# Mutations of a minibinder against a bacterial ASCH domain-containing protein

The target is a bacterial ASCH domain-containing protein.

Target sequence: MEAFPPLSQVMSKLNALGISLPDGPVTLDGYGDSPELSEELLALIRQGKKRAGTGLLWGHEVDQEPVPCVGDLQIVLDHHNEPALITRVVSTYIVPYSEVTAEYAAIEGEGDGSLEYWRQAHWRFFSRECEQLGRQPVESMPVVCCVFEVLHILPSPVAA

Starting binder sequence: MTPRQRVLRFHQAVEEGDYDRARRLLRRFKDDRELRRAIVRTYFKALGKSEAEAEAFIRRFEAQ

The two are predicted to dock like this:
């Protein structure tokens, strides 16, 4: 299997590109659970259509991993494990899946940006995570809504 | 959290020396002992850690 780059190596690459990050916690991240979905979601972010991501609170609880906090920085890798985007959390809140609003779904910007698309796509996505957790997906399952801003869109390794 | 996100967090935890966190994240991979061992060996090597360090981590994880 191909290893992800260490965060320290990624930070060195950013420094060589002249990119300085604001102070705050930094993590490496990725979107989607397949190469195809990852490519689709990153393209939406590059296009300015996607500015939110939604996680399942139960996963954070089981893993004992923190939910996103305002000011958190993410270096998002593409499906080739190359740094592609740098984002910063600007707001975060927890609601039942059934209470996600059309306004939030439009900010997340997947598909046609509609709440109906958001519900279908995220039901499928969270059902896969629930299966891994040994839980049943339910309408009241708590989700972590996370709105972000894009600080940098990084050059493609081929073009750079 | 996806399996890929979990491995990313595992790798960063090992890089930071937070082995308790690394072990918690590793437990979330299914009942696939060889996959878990491959993850540890791959990412310890990527961080420049010795094979002995990777094997000690595996021994402690599996002794629980």
């Amino acid at each position: 299997m191909e290893a992800f780059p260490p965060l320290s190596q990624v930070m060195s690459k950013l420094n060589a590109l002249g990119i300085s990050l604001p102070d705050g916690p930094v993590t490496l991240d990725g979107y989607g659970d397949s190469p195809e979905l990852s490519e689709e979601l990153l393209a939406l972010i590059r296009q300015g259509k996607k500015r939110a991501g939604t996680g399942l609170l139960w996963g954070h609880e089981v893993d004992q991993e923190p939910v996103p906090c305002v000011g958190d920085l993410q270096i998002v890798l593409d499906h080739h494990n190359e740094p592609a985007l740098i984002t910063r959390v600007v707001s975060t809140y927890i609601v039942p899946y059934s209470e996600v609003t059309a306004e939030y779904a439009a900010i997340e910007g997947e598909g046609d940006g509609s709440l109906e698309y958001w519900r279908q796509a995220h039901w499928r996505f969270f059902s896969r995570e629930c299966e891994q957790l040994g839980r049943q997906p339910v309408e009241s399952m708590p989700v972590v809504c996370c709105v972000f801003e894009v600080l940098h869109i990084l050059p493609s390794p081929v073009a750079a | 959290m996806t399996p890929r996100q979990r491995v990313l967090r595992f790798h960063q935890a090992v890089e930071e020396g937070d082995y308790d966190r690394a072990r918690r994240l590793l437990r979330r991979f299914k009942d696939d002992r060889e996959l878990r061992r491959a993850i540890v060996r791959t990412y310890f090597k990527a961080l420049g850690k010795s094979e002995a360090e990777a094997e000690a981590f595996i021994r402690r994880f599996e002794a629980q």

All structures and binding outcomes here are computed predictions, not experimental measurements.

## Step 1: position 3

Changing P to T at position 3, in the binder's first helix, leaves predicted binding essentially unchanged. The proline only grazes target Q132, and the threonine makes no lasting contact. Binder R28 loses its packing on target V62 at no evident cost. The starting design remains the incumbent, the best design so far and the basis for the next step.

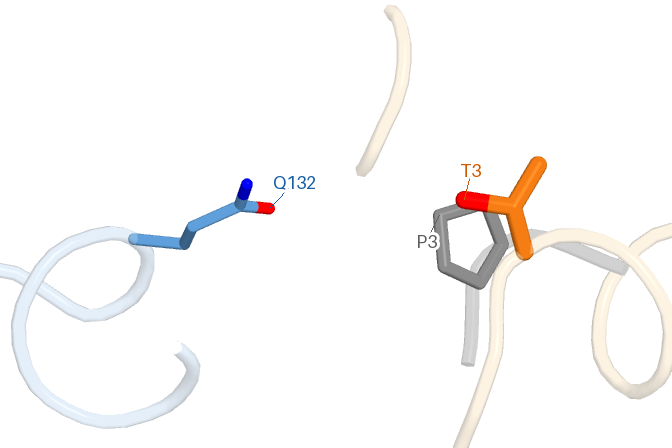
P to T at binder position 3 near target Q132, with the old side chain gray, the new one orange and target residues blue. The close-ups each come from a single predicted structure, whose polar contacts are dashed; some don't hold up in repeat predictions, and the text doesn't count them.

## Step 2: positions 1 and 47

M to D at position 1, together with L to W at position 47, ranks far worse, and neither is kept. In the incumbent, the binder's N-terminal M1 packs on target D63 and E65, and its backbone hydrogen-bonds to target E129. Binder L47, in the third helix, rests on target P6. The variant cannot be placed reliably on the target. Aspartate may be repelled by its acidic neighbors, or tryptophan may be too bulky, but the pairing leaves the cause open.

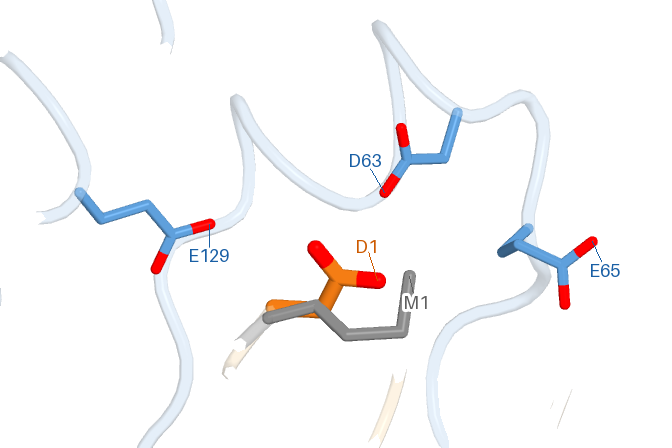
M to D at binder position 1, overlaid on the incumbent's pose, with target D63, E65 and E129.

## Step 3: position 7

The mutation of V to T at position 7 is predicted to be harmless. Both side chains pack from the first helix against target F4, in the target's N-terminal loop. Threonine has nearly the shape of valine, which probably explains why its hydroxyl is tolerated. With nothing gained, valine stays.

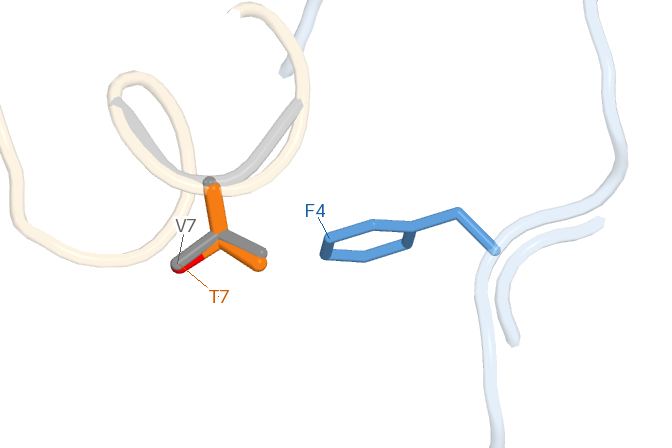
V to T at binder position 7, beside target F4.

## Step 4: position 21

With R to K at position 21, the design is inferior by the score. Lysine preserves the salt bridge from the second helix to target E65. Nearby, however, binder L25 stops packing on E65 and binder R28 stops packing on target D63, while binder R9 gains a salt bridge to target D29. Retaining the charge is apparently not enough, perhaps because arginine's longer reach helps seat this helix. The incumbent stands.

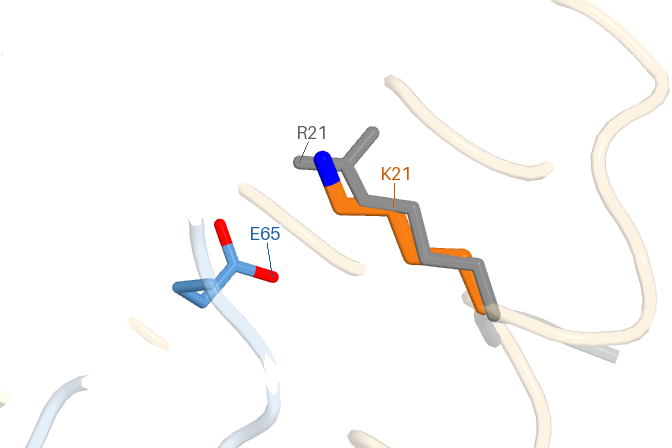
R to K at binder position 21, with target E65.

## Step 5: position 51

E to P at position 51 ranks about level with the incumbent and is not adopted. Neither residue has a persistent contact with the target. The site lies in the fourth helix, away from the interface, where the model tolerates even proline.

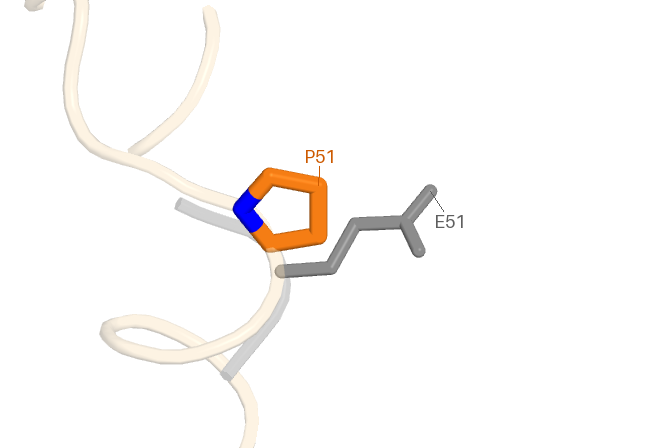
E to P at binder position 51, with no target residue close enough to be drawn.

## Step 6: position 9

Predicted binding is greatly reduced by R to P at position 9. The arginine, in the middle of the first helix, packs on target E65 and forms a salt bridge with it. With proline, the model finds no dependable binding arrangement. The mutation removes a complementary charge and probably also distorts a helix that faces the target. It is discarded.

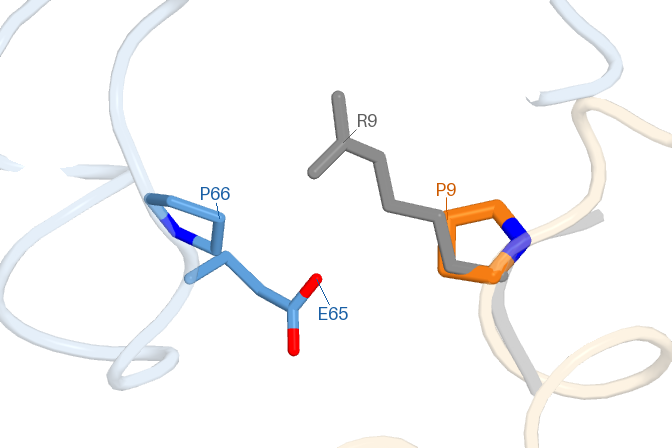
R to P at binder position 9, overlaid on the incumbent's pose, with target E65 and P66.

## Step 7: position 24

Changing R to K at position 24 is predicted to be very harmful, so arginine is retained. In the second helix, R24 packs on target Q64, whereas lysine hydrogen-bonds to it. Binder L25 again loses its packing on target E65, and binder R9 picks up a salt bridge to target D29 and a hydrogen bond to the backbone of target L28. The shift resembles that in step 4, but these contacts do not account for so large a drop.

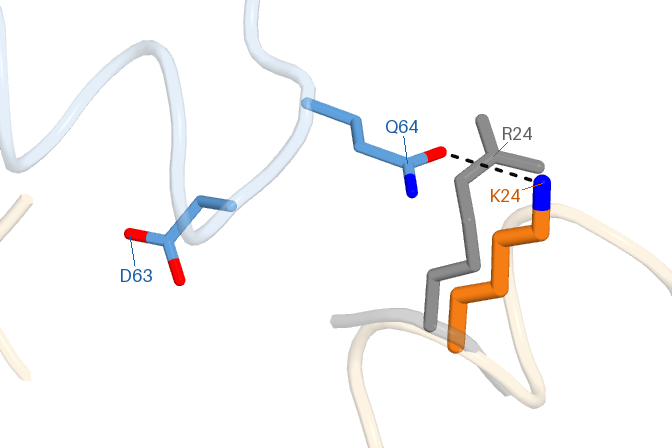
R to K at binder position 24, with target D63 and Q64.

## Step 8: positions 9 and 15

A variant with R to A at position 9 and E to Q at position 15 is far inferior by the score. Its placement on the target is uncertain. Alanine cannot form the salt bridge to target E65. At the far end of the first helix, binder E15 packs on target P6 and L7 and hydrogen-bonds to the backbone of L7 and S8 and to the S8 side chain. A carboxylate suits these donors at the start of a target helix, and a neutral amide may suit them less. Either mutation could be responsible, and both are dropped.

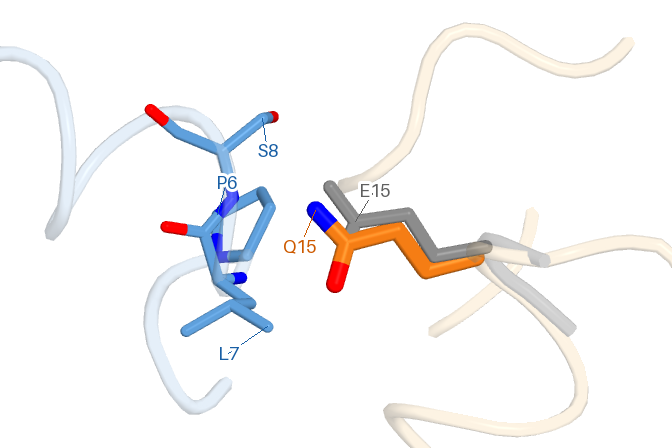
E to Q at binder position 15, overlaid on the incumbent's pose, with target P6, L7 and S8.

## Step 9: positions 6 and 11

R to Q at position 6, combined with H to L at position 11, ranks much worse and is set aside. Both sites lie in the first helix. In the incumbent, R6 forms a salt bridge with target D63, while H11 hydrogen-bonds to the backbone of target F4 and packs on target P5 and P6. Glutamine lacks the charge and leucine lacks the hydrogen-bonding group, but no trustworthy complex emerges to show whether either loss matters.

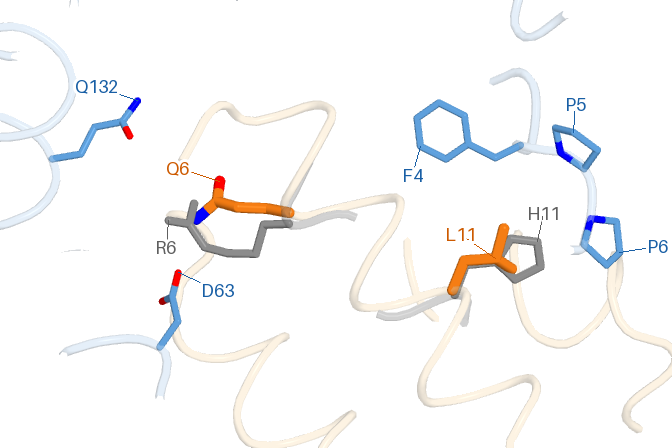
H to L at binder position 11 and R to Q at position 6, overlaid on the incumbent's pose, with target F4, P5, P6, D63 and Q132.

## Step 10: positions 9 and 28

Pairing R to A at position 9 with R to L at position 28 sharply reduces predicted binding. Binder R28, in the second helix, packs on target V62 and D63 and forms a salt bridge with D63. The variant strips positive charge from opposite both D63 and E65, a plausible reason why it has no well-defined position on the target. The effect of L28 alone is unknown, and the incumbent is retained.

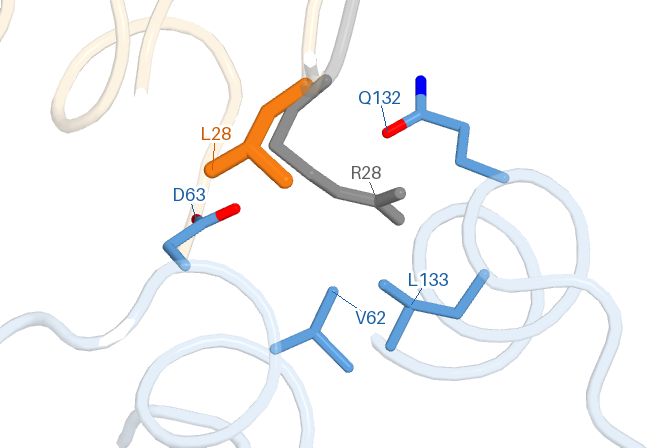
R to L at binder position 28, overlaid on the incumbent's pose, with target V62, D63, Q132 and L133.

## Step 11: positions 31 and 43

A variant with D to G at position 31 and Y to H at position 43 is superior by the score and becomes the incumbent. Position 31 lies in a loop and has no stable target contact with either residue. In the third helix, Y43 packs on target A3 and F4 and hydrogen-bonds to the F4 backbone, whereas H43 keeps only the packing on F4. Binder H11 trades its packing on target P6 for packing on F4 and gains a hydrogen bond to the backbone of target P5. The smaller ring may let the target's N-terminal loop settle differently, or glycine may ease the binder's own loop. Neither mutation can be credited alone.

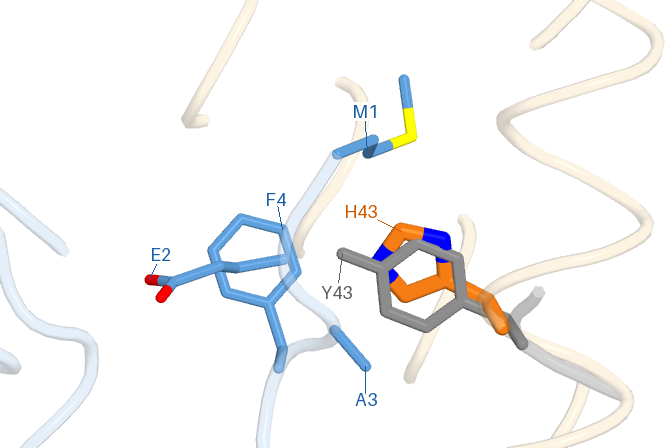
Y to H at binder position 43, with target M1, E2, A3 and F4.

## Step 12: position 8

L to A at position 8 is predicted to be strongly harmful and is rejected. The leucine reaches from the first helix to target F4 and to the strand residues L28 and D29, while alanine reaches only F4. Other binder contacts fall away too: T2 with target D33, Q5 with the backbone of target G30, and Q12 with target T27. New contacts from binder R9 to the target P66 backbone and from binder K30 to target Q132 do not compensate. Leucine's hydrophobic bulk appears to anchor the helix against the strand.

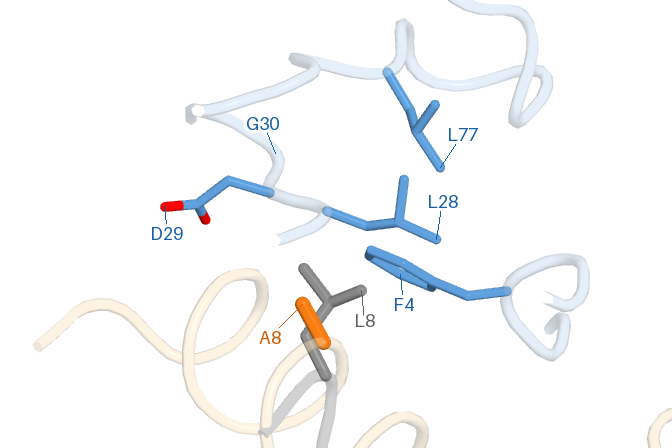
L to A at binder position 8, with target F4, L28, D29, G30 and L77.

## Step 13: position 3

After P to E at position 3, predicted binding is about unchanged. Like threonine in step 1, glutamate gives up the marginal contact with target Q132. Binder R24 gains a hydrogen bond to the target D63 backbone and binder K30 packs on Q132, without evident benefit. The position seems permissive, and proline stays.

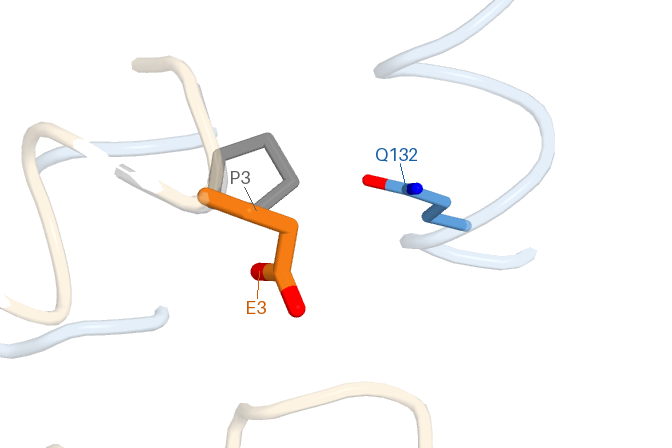
P to E at binder position 3, near target Q132.

## Step 14: position 6

The mutation of R to I at position 6 ranks better and is carried forward. The salt bridge to target D63 disappears, isoleucine makes no consistent target contact, and binder T2 leaves target D33. Binder R28, however, gains a salt bridge to target E129 and a hydrogen bond to target Q132. The benefit may be indirect, with isoleucine giving R28 room to engage that target helix. Glutamine at this site fared differently in step 9, but it came with another mutation and in an earlier design.

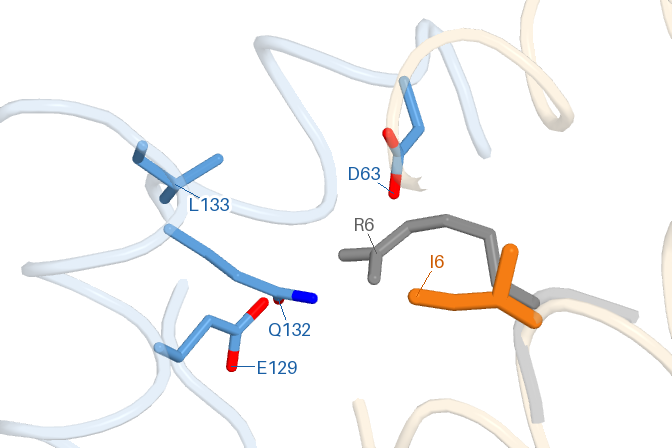
R to I at binder position 6, with target D63, E129, Q132 and L133.

## Step 15: positions 15 and 46

With E to N at position 15 and A to N at position 46, the design is markedly inferior by the score. No reliable complex is predicted. Asparagine is shorter than glutamate and uncharged, so it may miss the hydrogen bonds to target L7 and S8. Binder A46, in the third helix, lies just within reach of target A3, F4 and P6, where a larger polar side chain might crowd the loop. The effects cannot be separated, and neither mutation is kept.

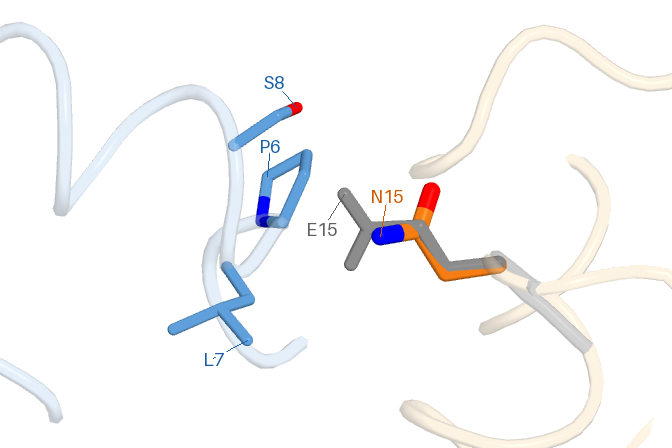
E to N at binder position 15, overlaid on the incumbent's pose, with target P6, L7 and S8.

## Step 16: position 9

Predicted binding is severely reduced by R to E at position 9, and the incumbent holds. The mutation sets a negative charge where arginine pairs with target E65, and the model no longer docks the binder with confidence. Every variant lacking R9, whether it carries proline, alanine or glutamate, ranks far worse. Loss of the interaction with E65 is the simplest shared explanation, probably compounded here by repulsion.

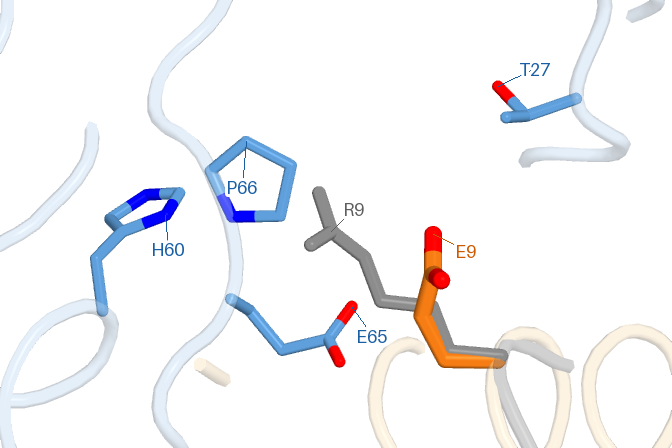
R to E at binder position 9, overlaid on the incumbent's pose, with target T27, H60, E65 and P66.

## Step 17: position 38

A to L at position 38 is predicted to be harmless. From the third helix, alanine only brushes target M1, while leucine packs against it. The added contact brings no clear gain, possibly because a chain terminus is too mobile to reward it. Alanine is retained.

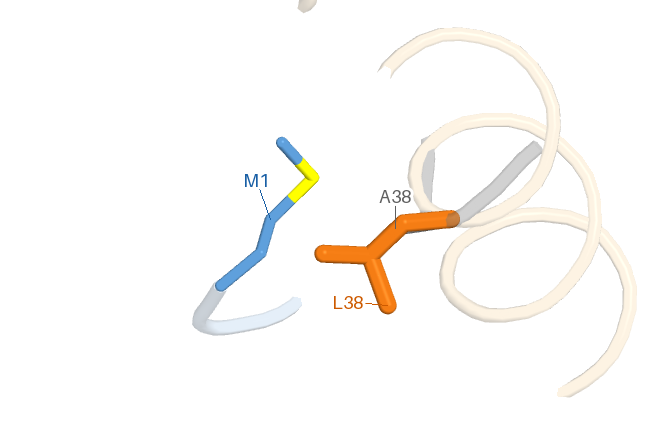
A to L at binder position 38, beside target M1.

## Step 18: position 11

Changing H to L at position 11 is predicted to be helpful, and the variant becomes the incumbent. Histidine packs on target F4 and P5 and hydrogen-bonds to their backbone, whereas leucine packs on F4 and P6. Binder H43 now supplies a hydrogen bond to the F4 backbone. Binder E15 loses its packing on target P6 and L7, and binder R28 loses its hydrogen bond to target Q132. Leucine plausibly suits the nonpolar rings of this loop while H43 meets the backbone's need for a polar partner. The same mutation ranks far worse in step 9, alongside Q6 and before G31 and H43 are present, so its value appears to depend on context.

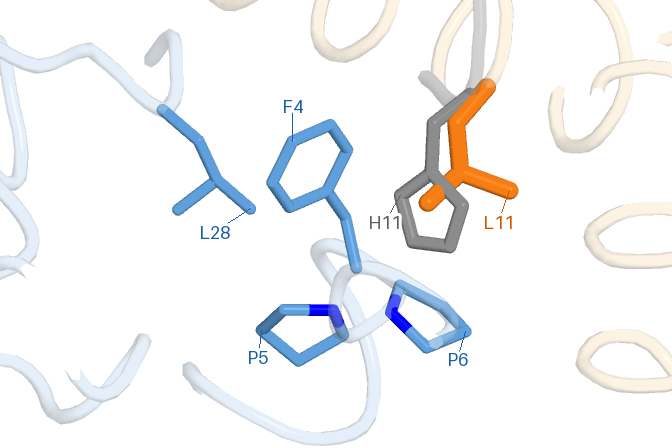
H to L at binder position 11, with target F4, P5, P6 and L28.

## The final design

The best design overall comes from step 18. It carries R to I at position 6, H to L at position 11, D to G at position 31 and Y to H at position 43. It ranks far better than the start, and its interface is predicted with confidence.

Final binder sequence: MTPRQIVLRFLQAVEEGDYDRARRLLRRFKGDRELRRAIVRTHFKALGKSEAEAEAFIRRFEAQ

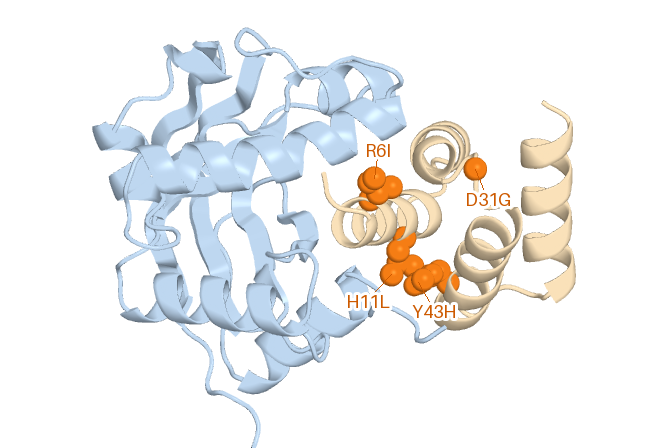
The whole final complex, with the target pale blue, the binder pale orange and side chains that differ from the start as orange spheres.

## What the predictions favor

The predictions favor a largely nonpolar surface around the target's N-terminal loop. Target F4 is packed by binder R4, V7, L8, L11 and H43, and target P6 by binder L11 and L47. Position 8 needs a bulky hydrophobic side chain that also reaches the target strand, and alanine falls well short. Leucine is favored at position 11 in the design where H43 can hydrogen-bond to the F4 backbone.

The acidic patch of target D63, E65 and E129 calls for well-placed arginines. The evidence is strongest at binder position 9, where proline and glutamate should be avoided. Arginine is also preferred to lysine at positions 21 and 24. Binder R28 pairs with D63 and E129, and binder E15 hydrogen-bonds to target L7 and S8. Both look worth keeping, as do binder M1, A46 and L47, although all of these are changed only in double mutants.

Not every salt bridge is needed, since isoleucine ranks better than arginine at binder position 6. Positions 3, 7, 38 and 51 tolerate the substitutions tried without a predicted gain. The model favors preserving L8 and the arginines facing target Q64 and E65, and judging each mutation by its effect on neighboring contacts as well as its own.